The target is a DUF892 family protein.

Target sequence: MDANLINPANSEVIKEHFVHHLNRIYFGKRYLQKHLPDLNKLSSFKKLKQGLDETWEDVNKQVKRIEKIYDLIDAQPAKENCVPIITVFKDAFEPQEYGLQSTLLNDIDIILYLQLLEHINMTSYRMLKILAANMGKTEVEQLLLESFDESSDNDKLFVMIADEYVQLRHNN

Starting binder sequence: NNSGSLAELVEYLRERAPRMRKSGPFKREYLKKYSKKKIDKYFDNGKITEEQRDELIEYVESV

The predicted pose of the binder on its target:
Amino acid sequence: MDANLINPANSEVIKEHFVHHLNRIYFGKRYLQKHLPDLNKLSSFKKLKQGLDETWEDVNKQVKRIEKIYDLIDAQPAKENCVPIITVFKDAFEPQEYGLQSTLLNDIDIILYLQLLEHINMTSYRMLKILAANMGKTEVEQLLLESFDESSDNDKLFVMIADEYVQLRHNN
Amino acid sequence: NNSGSLAELVEYLRERAPRMRKSGPFKREYLKKYSKKKIDKYFDNGKITEEQRDELIEYVESV
């Protein structure tokens, strides 16, 4: 960030964008916090269930970090900005009616959608970190980096679980 | 050159080990596997020596 480009009007616009995207990931994470335990019930693969338990613990940590971020920037969550994570989760895991398959059928499908969710998280945290740097908020940047790193490691975990699952079926 | 490739792995592990220590025990085991596979790949490709491989593996196992 070039500090000479910080203008009060630009700074306010950057903060508005930051809060908008923070709201989106915050309410998406709150949704996951509530619903990931239900997703665990759909899996029959023990290693995926164990991974989901630890992912849920990471979501809890990320919610707390986001709440600290709101405090650090003197902002409040806005109730109306919370769609992308919720939409992906509902499309993948909630029952559908009228003759369609209502849920994903196997653990690979669960893993696919969990990876999609982690990539939404990674993208969101990376963009928020860019905006935070332009706001001069070093502690906020660090909290976002920690959340990005957790999401990235969870994605690696799910890739490895998927590889094991496929190898077991390939070898019978 | 072995010294450059070793430096890359050491830097990678210096960054990753704290993240692994903060992880739950199930994820930590998988992240340690991921790191060991990376070290083994460097060894298999001739980028590090067997002694260097063994020392780095021992480090990861201690995480």

All the structures here are computed, and the effect of each edit is inferred from a prediction rather than measured.

The first trial is R19Y, which according to the prediction makes the binder far worse at holding the target. In the starting design, our reference for now, Arg19 on the binder's first helix lies against the target's Asp149 and forms salt bridges with it and Asp153. Tyrosine has no positive charge to offer these carboxylates and rests against the target's Glu146 instead. Binder Arg16 picks up a salt bridge to Asp153, but that evidently doesn't compensate.

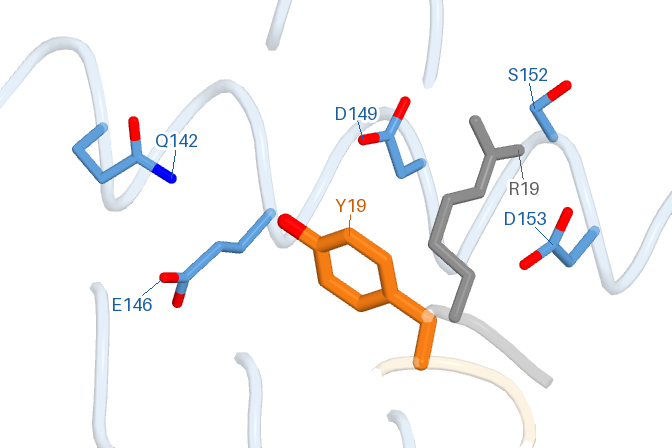
R19Y beside target Gln142, Glu146, Asp149, Ser152 and Asp153, with the old side chain in gray, the new one in orange and the target's residues in blue. The close-ups each come from a single predicted structure, whose polar contacts are dashed; the text goes by what most predictions agree on, which may be fewer bonds.

With Y30D, the binder is predicted to associate far less readily than the reference. Tyr30, on the second helix, covers the target's Leu157, Met160 and Ile161, and both touches and hydrogen-bonds to Glu164. Aspartate can't be placed reliably, so there are no new contacts to compare. Presumably a short, charged side chain is a poor substitute for a ring on this largely hydrophobic patch.

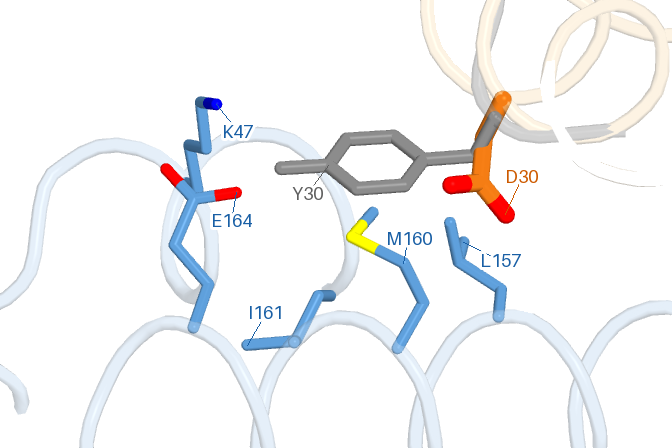
Y30D, shown with target Lys47, Leu157, Met160, Ile161 and Glu164.

Trial 3 is G24S, and the modelled binding is tighter. Gly24, in a binder loop, only grazes the target's Glu54, whereas serine hydrogen-bonds to it. The neighbors adjust too: binder Phe26 and Lys27 lose their backbone hydrogen bonds to Glu54, Tyr30 gains a hydrogen bond to target Lys47, and Arg19 no longer sits close to the like-charged target Lys156. A small hydroxyl side chain is a natural partner for a carboxylate, though the other shifts may contribute. This variant becomes the reference.

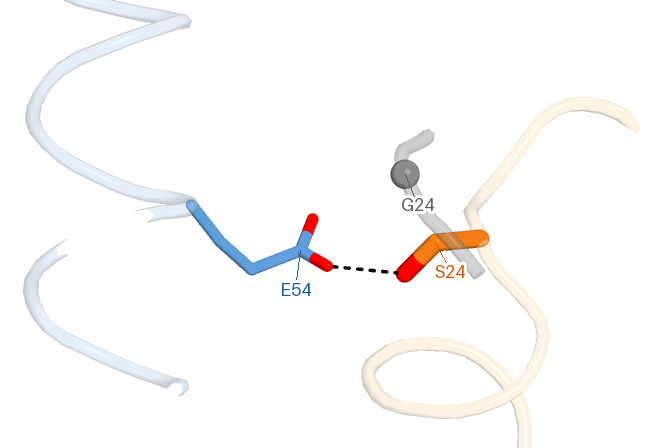
G24S next to target Glu54.

The E58A variant is expected to bind about as tightly as the reference. This is the binder's Glu58, on its third helix, and neither it nor the alanine makes a lasting contact with the target, which probably explains the indifference. The glutamate stays.

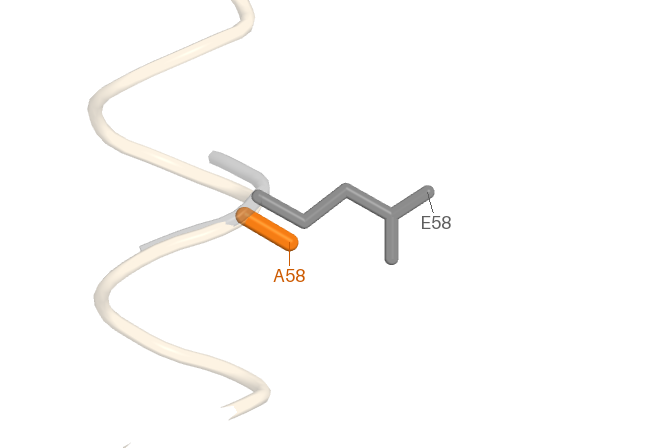
E58A, with no target residue close enough to draw.

Next comes K33L, and predicted binding holds steady. Lys33, on the binder's second helix, only brushes the target's Met160 and Glu164 in this reference. Leucine settles against Met160, a reasonable hydrophobic pairing, but it brings no clear gain and isn't kept.

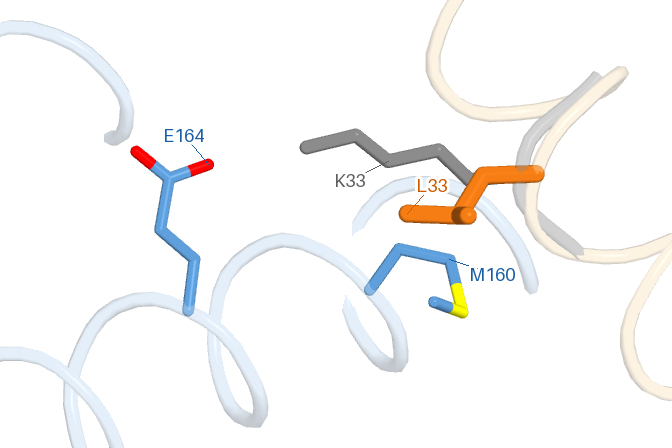
K33L near target Met160 and Glu164.

K41R produces equivalent binding in the model. Farther along the binder's second helix, this edit swaps one positive side chain for another, and neither engages the target consistently. The reference is unchanged.

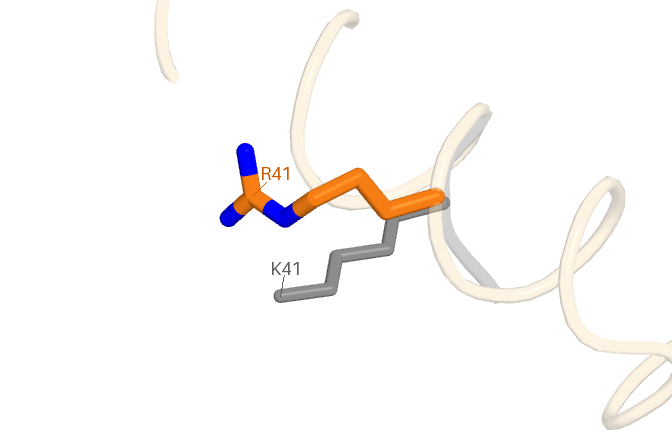
K41R, with no target residue within drawing range.

By the prediction, K33Y leaves the binder with a much poorer grip on the target. In place of lysine's glancing contacts, tyrosine lies against the target's Met160 and hydrogen-bonds to Asp163, while binder Tyr30 loses its hydrogen bond to target Lys47. Those changes don't really explain so large a drop. Since leucine is tolerated here, the trouble may be the ring's size or shape. Either way, extra contacts don't guarantee a better design.

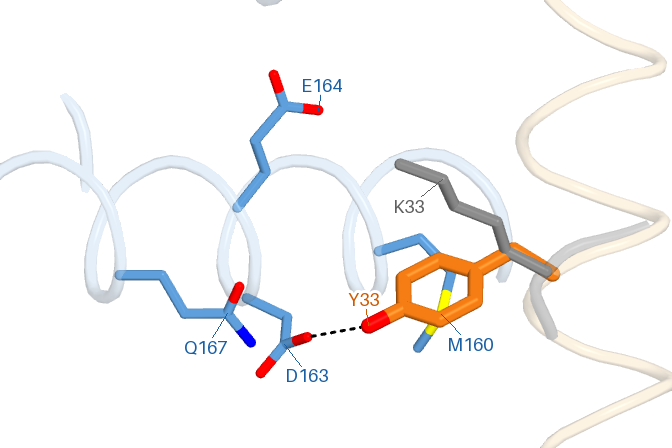
K33Y with target Met160, Asp163, Glu164 and Gln167.

Trial 8 puts R19Y into the Ser24 reference, and the computed association is far weaker. This time tyrosine stays against the target's Asp149 and hydrogen-bonds to it, but arginine's salt bridges to Asp149 and Asp153 are gone. Binder Arg16 pairs with Asp149, and Tyr30 stops resting against target Glu164. A neutral hydrogen bond appears to be a poor trade for the charge pairing.

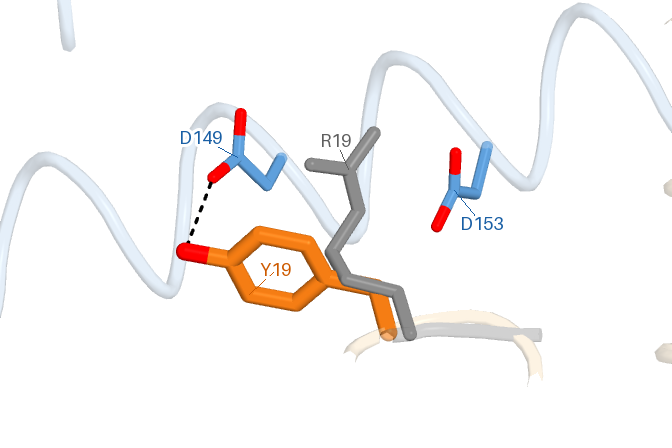
R19Y alongside target Asp149 and Asp153.

For Y34L, the forecast is a much looser complex. Tyr34, a turn beyond Tyr30 on the binder's second helix, spans the target's Lys156, Val159 and Met160, while leucine reaches only Lys156. Binder Lys33 comes to rest on Met160, but Tyr30 loses its hydrogen bond to Lys47 and its close fit against Glu164. Being hydrophobic seems insufficient here, and the ring's reach probably matters.

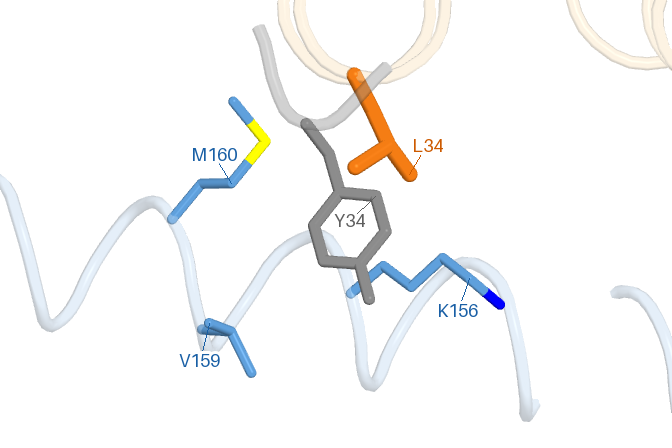
Y34L against target Lys156, Val159 and Met160.

The S24T variant is predicted to bind about as well as the reference. Threonine preserves serine's hydrogen bond to the target's Glu54 and also nestles against that residue. This suggests that the shared hydroxyl is the useful feature and the extra methyl adds little. Serine is retained.

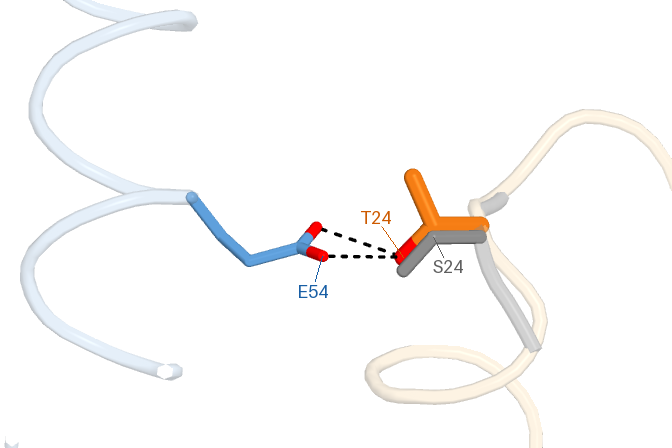
S24T beside target Glu54.

Then there is Y34D, with which modelled binding worsens sharply. Like leucine, aspartate keeps the contact with the target's Lys156 but gives up Val159 and Met160, and binder Tyr30 suffers the same losses at Lys47 and Glu164. You might expect a negative charge to suit Lys156, but no salt bridge appears. That two such different replacements fare similarly points to the missing ring as the cause.

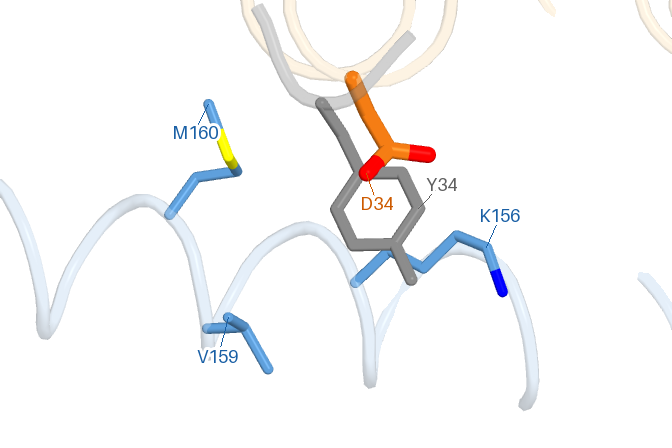
Y34D with target Lys156, Val159 and Met160.

R19Q gives looser predicted binding than the reference. Glutamine is polar and fairly long, but it is uncharged and only skims the target's Asp149 and Asp153, where arginine forms salt bridges. Polarity alone apparently doesn't satisfy this acidic pair, so Arg19 stays.

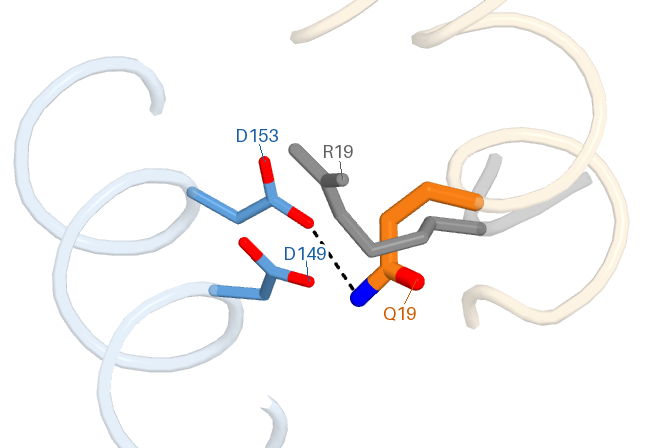
R19Q near target Asp149 and Asp153.

According to the model, R19K makes the binder no better or worse at holding the target. Lysine keeps both the close contact and the salt bridge with the target's Asp149, though not the bridge to Asp153. Elsewhere, binder Leu31 gains contact with target Lys156, and Tyr30 loses its hydrogen bond to Lys47, so that bond looks dispensable on its own. A positive charge reaching Asp149 seems to be enough, but with nothing gained the edit isn't carried forward.

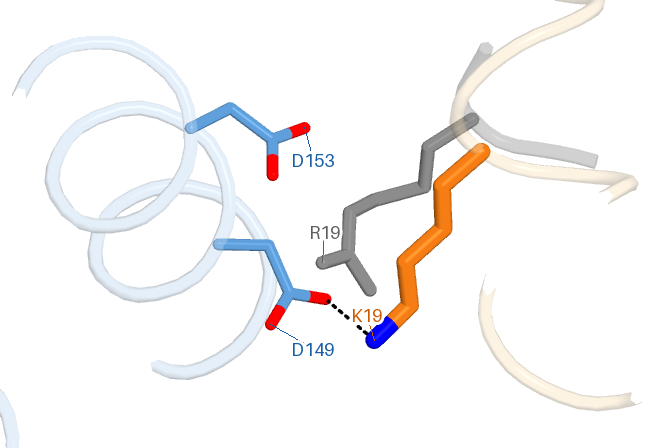
R19K facing target Asp149 and Asp153.

With R16M, the binder is predicted to associate more readily than the reference. Arg16, on the first helix, holds its positive charge close to the target's positive Lys156. Methionine removes that pairing and lies against the lysine, whose long hydrocarbon stem can serve as a hydrophobic surface. Binder Leu31 also meets Lys156, and Arg19 fits more closely against Asp153, although its own charge is again near Lys156. Less repulsion and a snugger fit probably both help, but this edit can't separate them. The design with Met16 and Ser24 is the new reference.

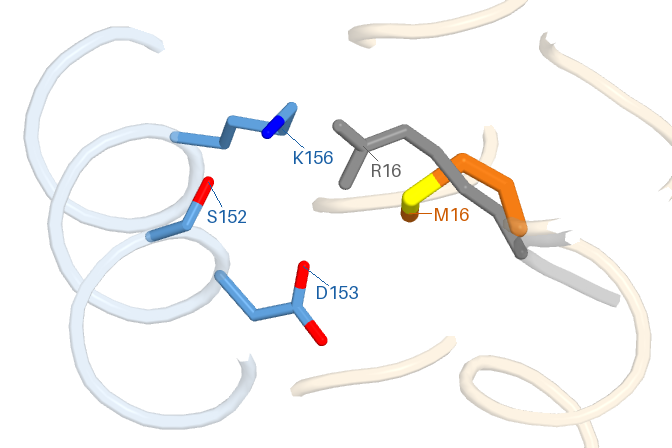
R16M with target Ser152, Asp153 and Lys156.

Trial 15 applies R19Y to this reference, and the computed binding is far looser. Arg19 now lies against both Asp149 and Asp153 of the target and forms salt bridges with them, whereas the prediction finds no dependable placement for tyrosine. Contacts can't be compared, but the outcome agrees with those for the same edit in both earlier references.

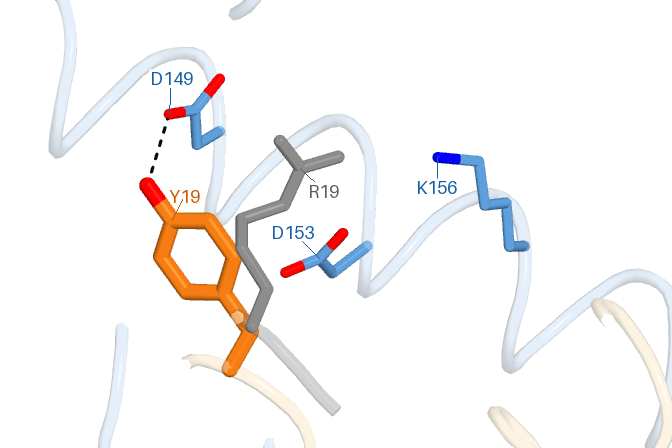
R19Y, drawn with target Asp149, Asp153 and Lys156.

The D40N variant should, by the prediction, bind about as tightly as the reference. Asp40 is on the binder's second helix, and neither it nor asparagine keeps up any contact with the target. Removing this charge seems immaterial, and the edit is set aside.

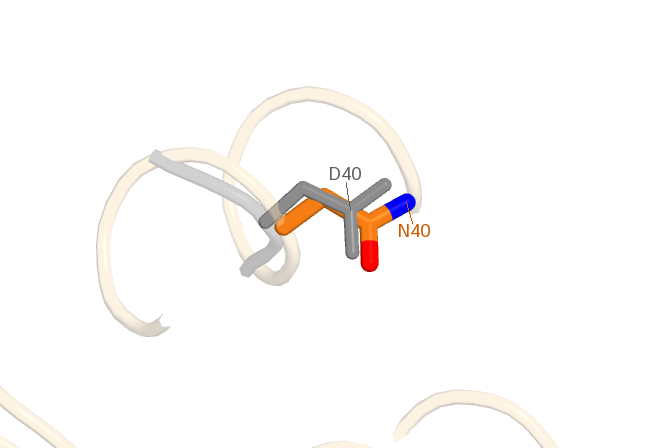
D40N, with no target residue near enough to show.

Now K33L is tried on the Met16 reference, and predicted binding is essentially unchanged. Here Lys33 forms a salt bridge with the target's Glu164, which leucine trades for a faint contact with Met160. That bridge apparently contributes little, in contrast to the charge pairing at binder position 19. Lysine remains in place.

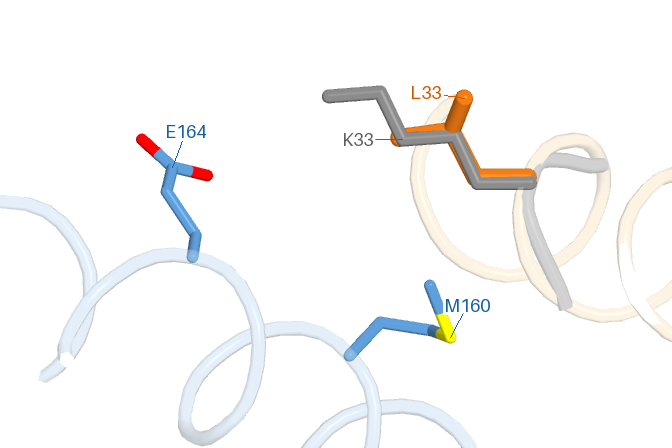
K33L beside target Met160 and Glu164.

R19D produces looser binding in the model. Aspartate still touches the target's Asp153, but it replaces arginine's salt bridges with a negative charge close to both Asp149 and Asp153, where repulsion is likely. Even so, the drop is smaller than with tyrosine. Lost charge pairing therefore can't be the whole story for R19Y, and the rigid ring may also fit poorly.

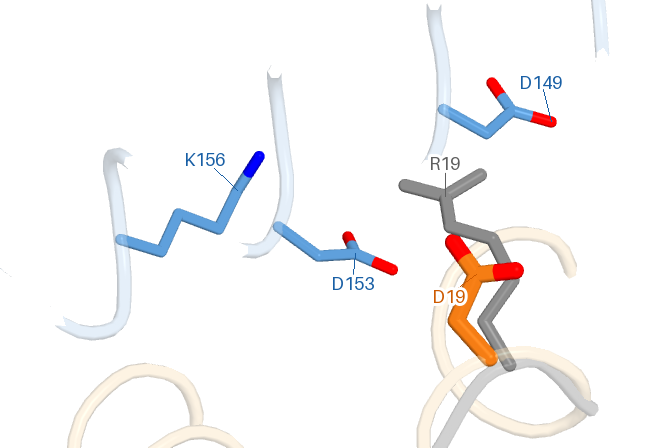
R19D near target Asp149, Asp153 and Lys156.

The best design overall carries G24S and R16M. It is predicted to bind better than the starting design, and its interface is modelled with confidence.

Final binder sequence: NNSGSLAELVEYLREMAPRMRKSSPFKREYLKKYSKKKIDKYFDNGKITEEQRDELIEYVESV

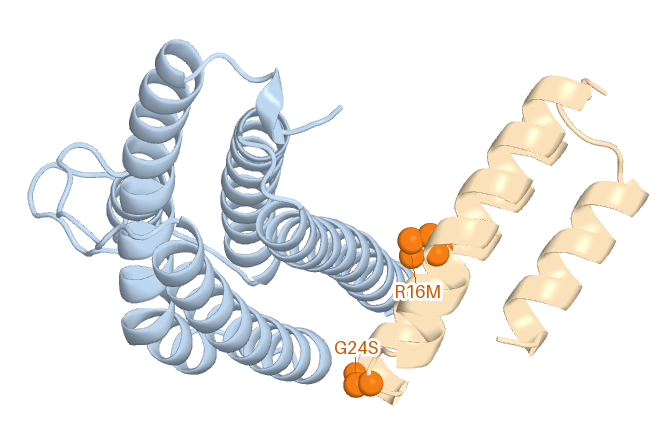
The whole final complex, with the target in pale blue, the binder in pale orange and the side chains changed by G24S and R16M as orange spheres.

For this helical face of the target, the predictions favor keeping the binder's Tyr30 and Tyr34, whose rings cover the surface around target Leu157, Met160 and Ile161 and the neighboring Lys156. Aspartate is very costly at either position, as is leucine at 34. At binder position 19 they favor a long, positive side chain, arginine or lysine, facing target Asp149 and Asp153. Glutamine, aspartate and especially tyrosine are best avoided there. Just a turn away, at position 16, they prefer neutral, hydrophobic methionine to arginine, probably because the partner is the target's Lys156. In the loop, they favor serine or threonine at position 24, hydrogen-bonded to target Glu54.

Binder position 33 accepts lysine or leucine, but tyrosine is strongly disfavored, and the edits at 40, 41 and 58 make no appreciable difference. The rest of the modelled interface comes from binder Phe26 against target Lys47, Gln50, Gly51, Glu54 and Leu157, Lys27 paired with Asp58 and Asn154, Leu31 against Asp153 and Lys156, and Lys37 reaching Met160 and Asp163. Those binder residues are never edited in these trials, so how much each matters remains open.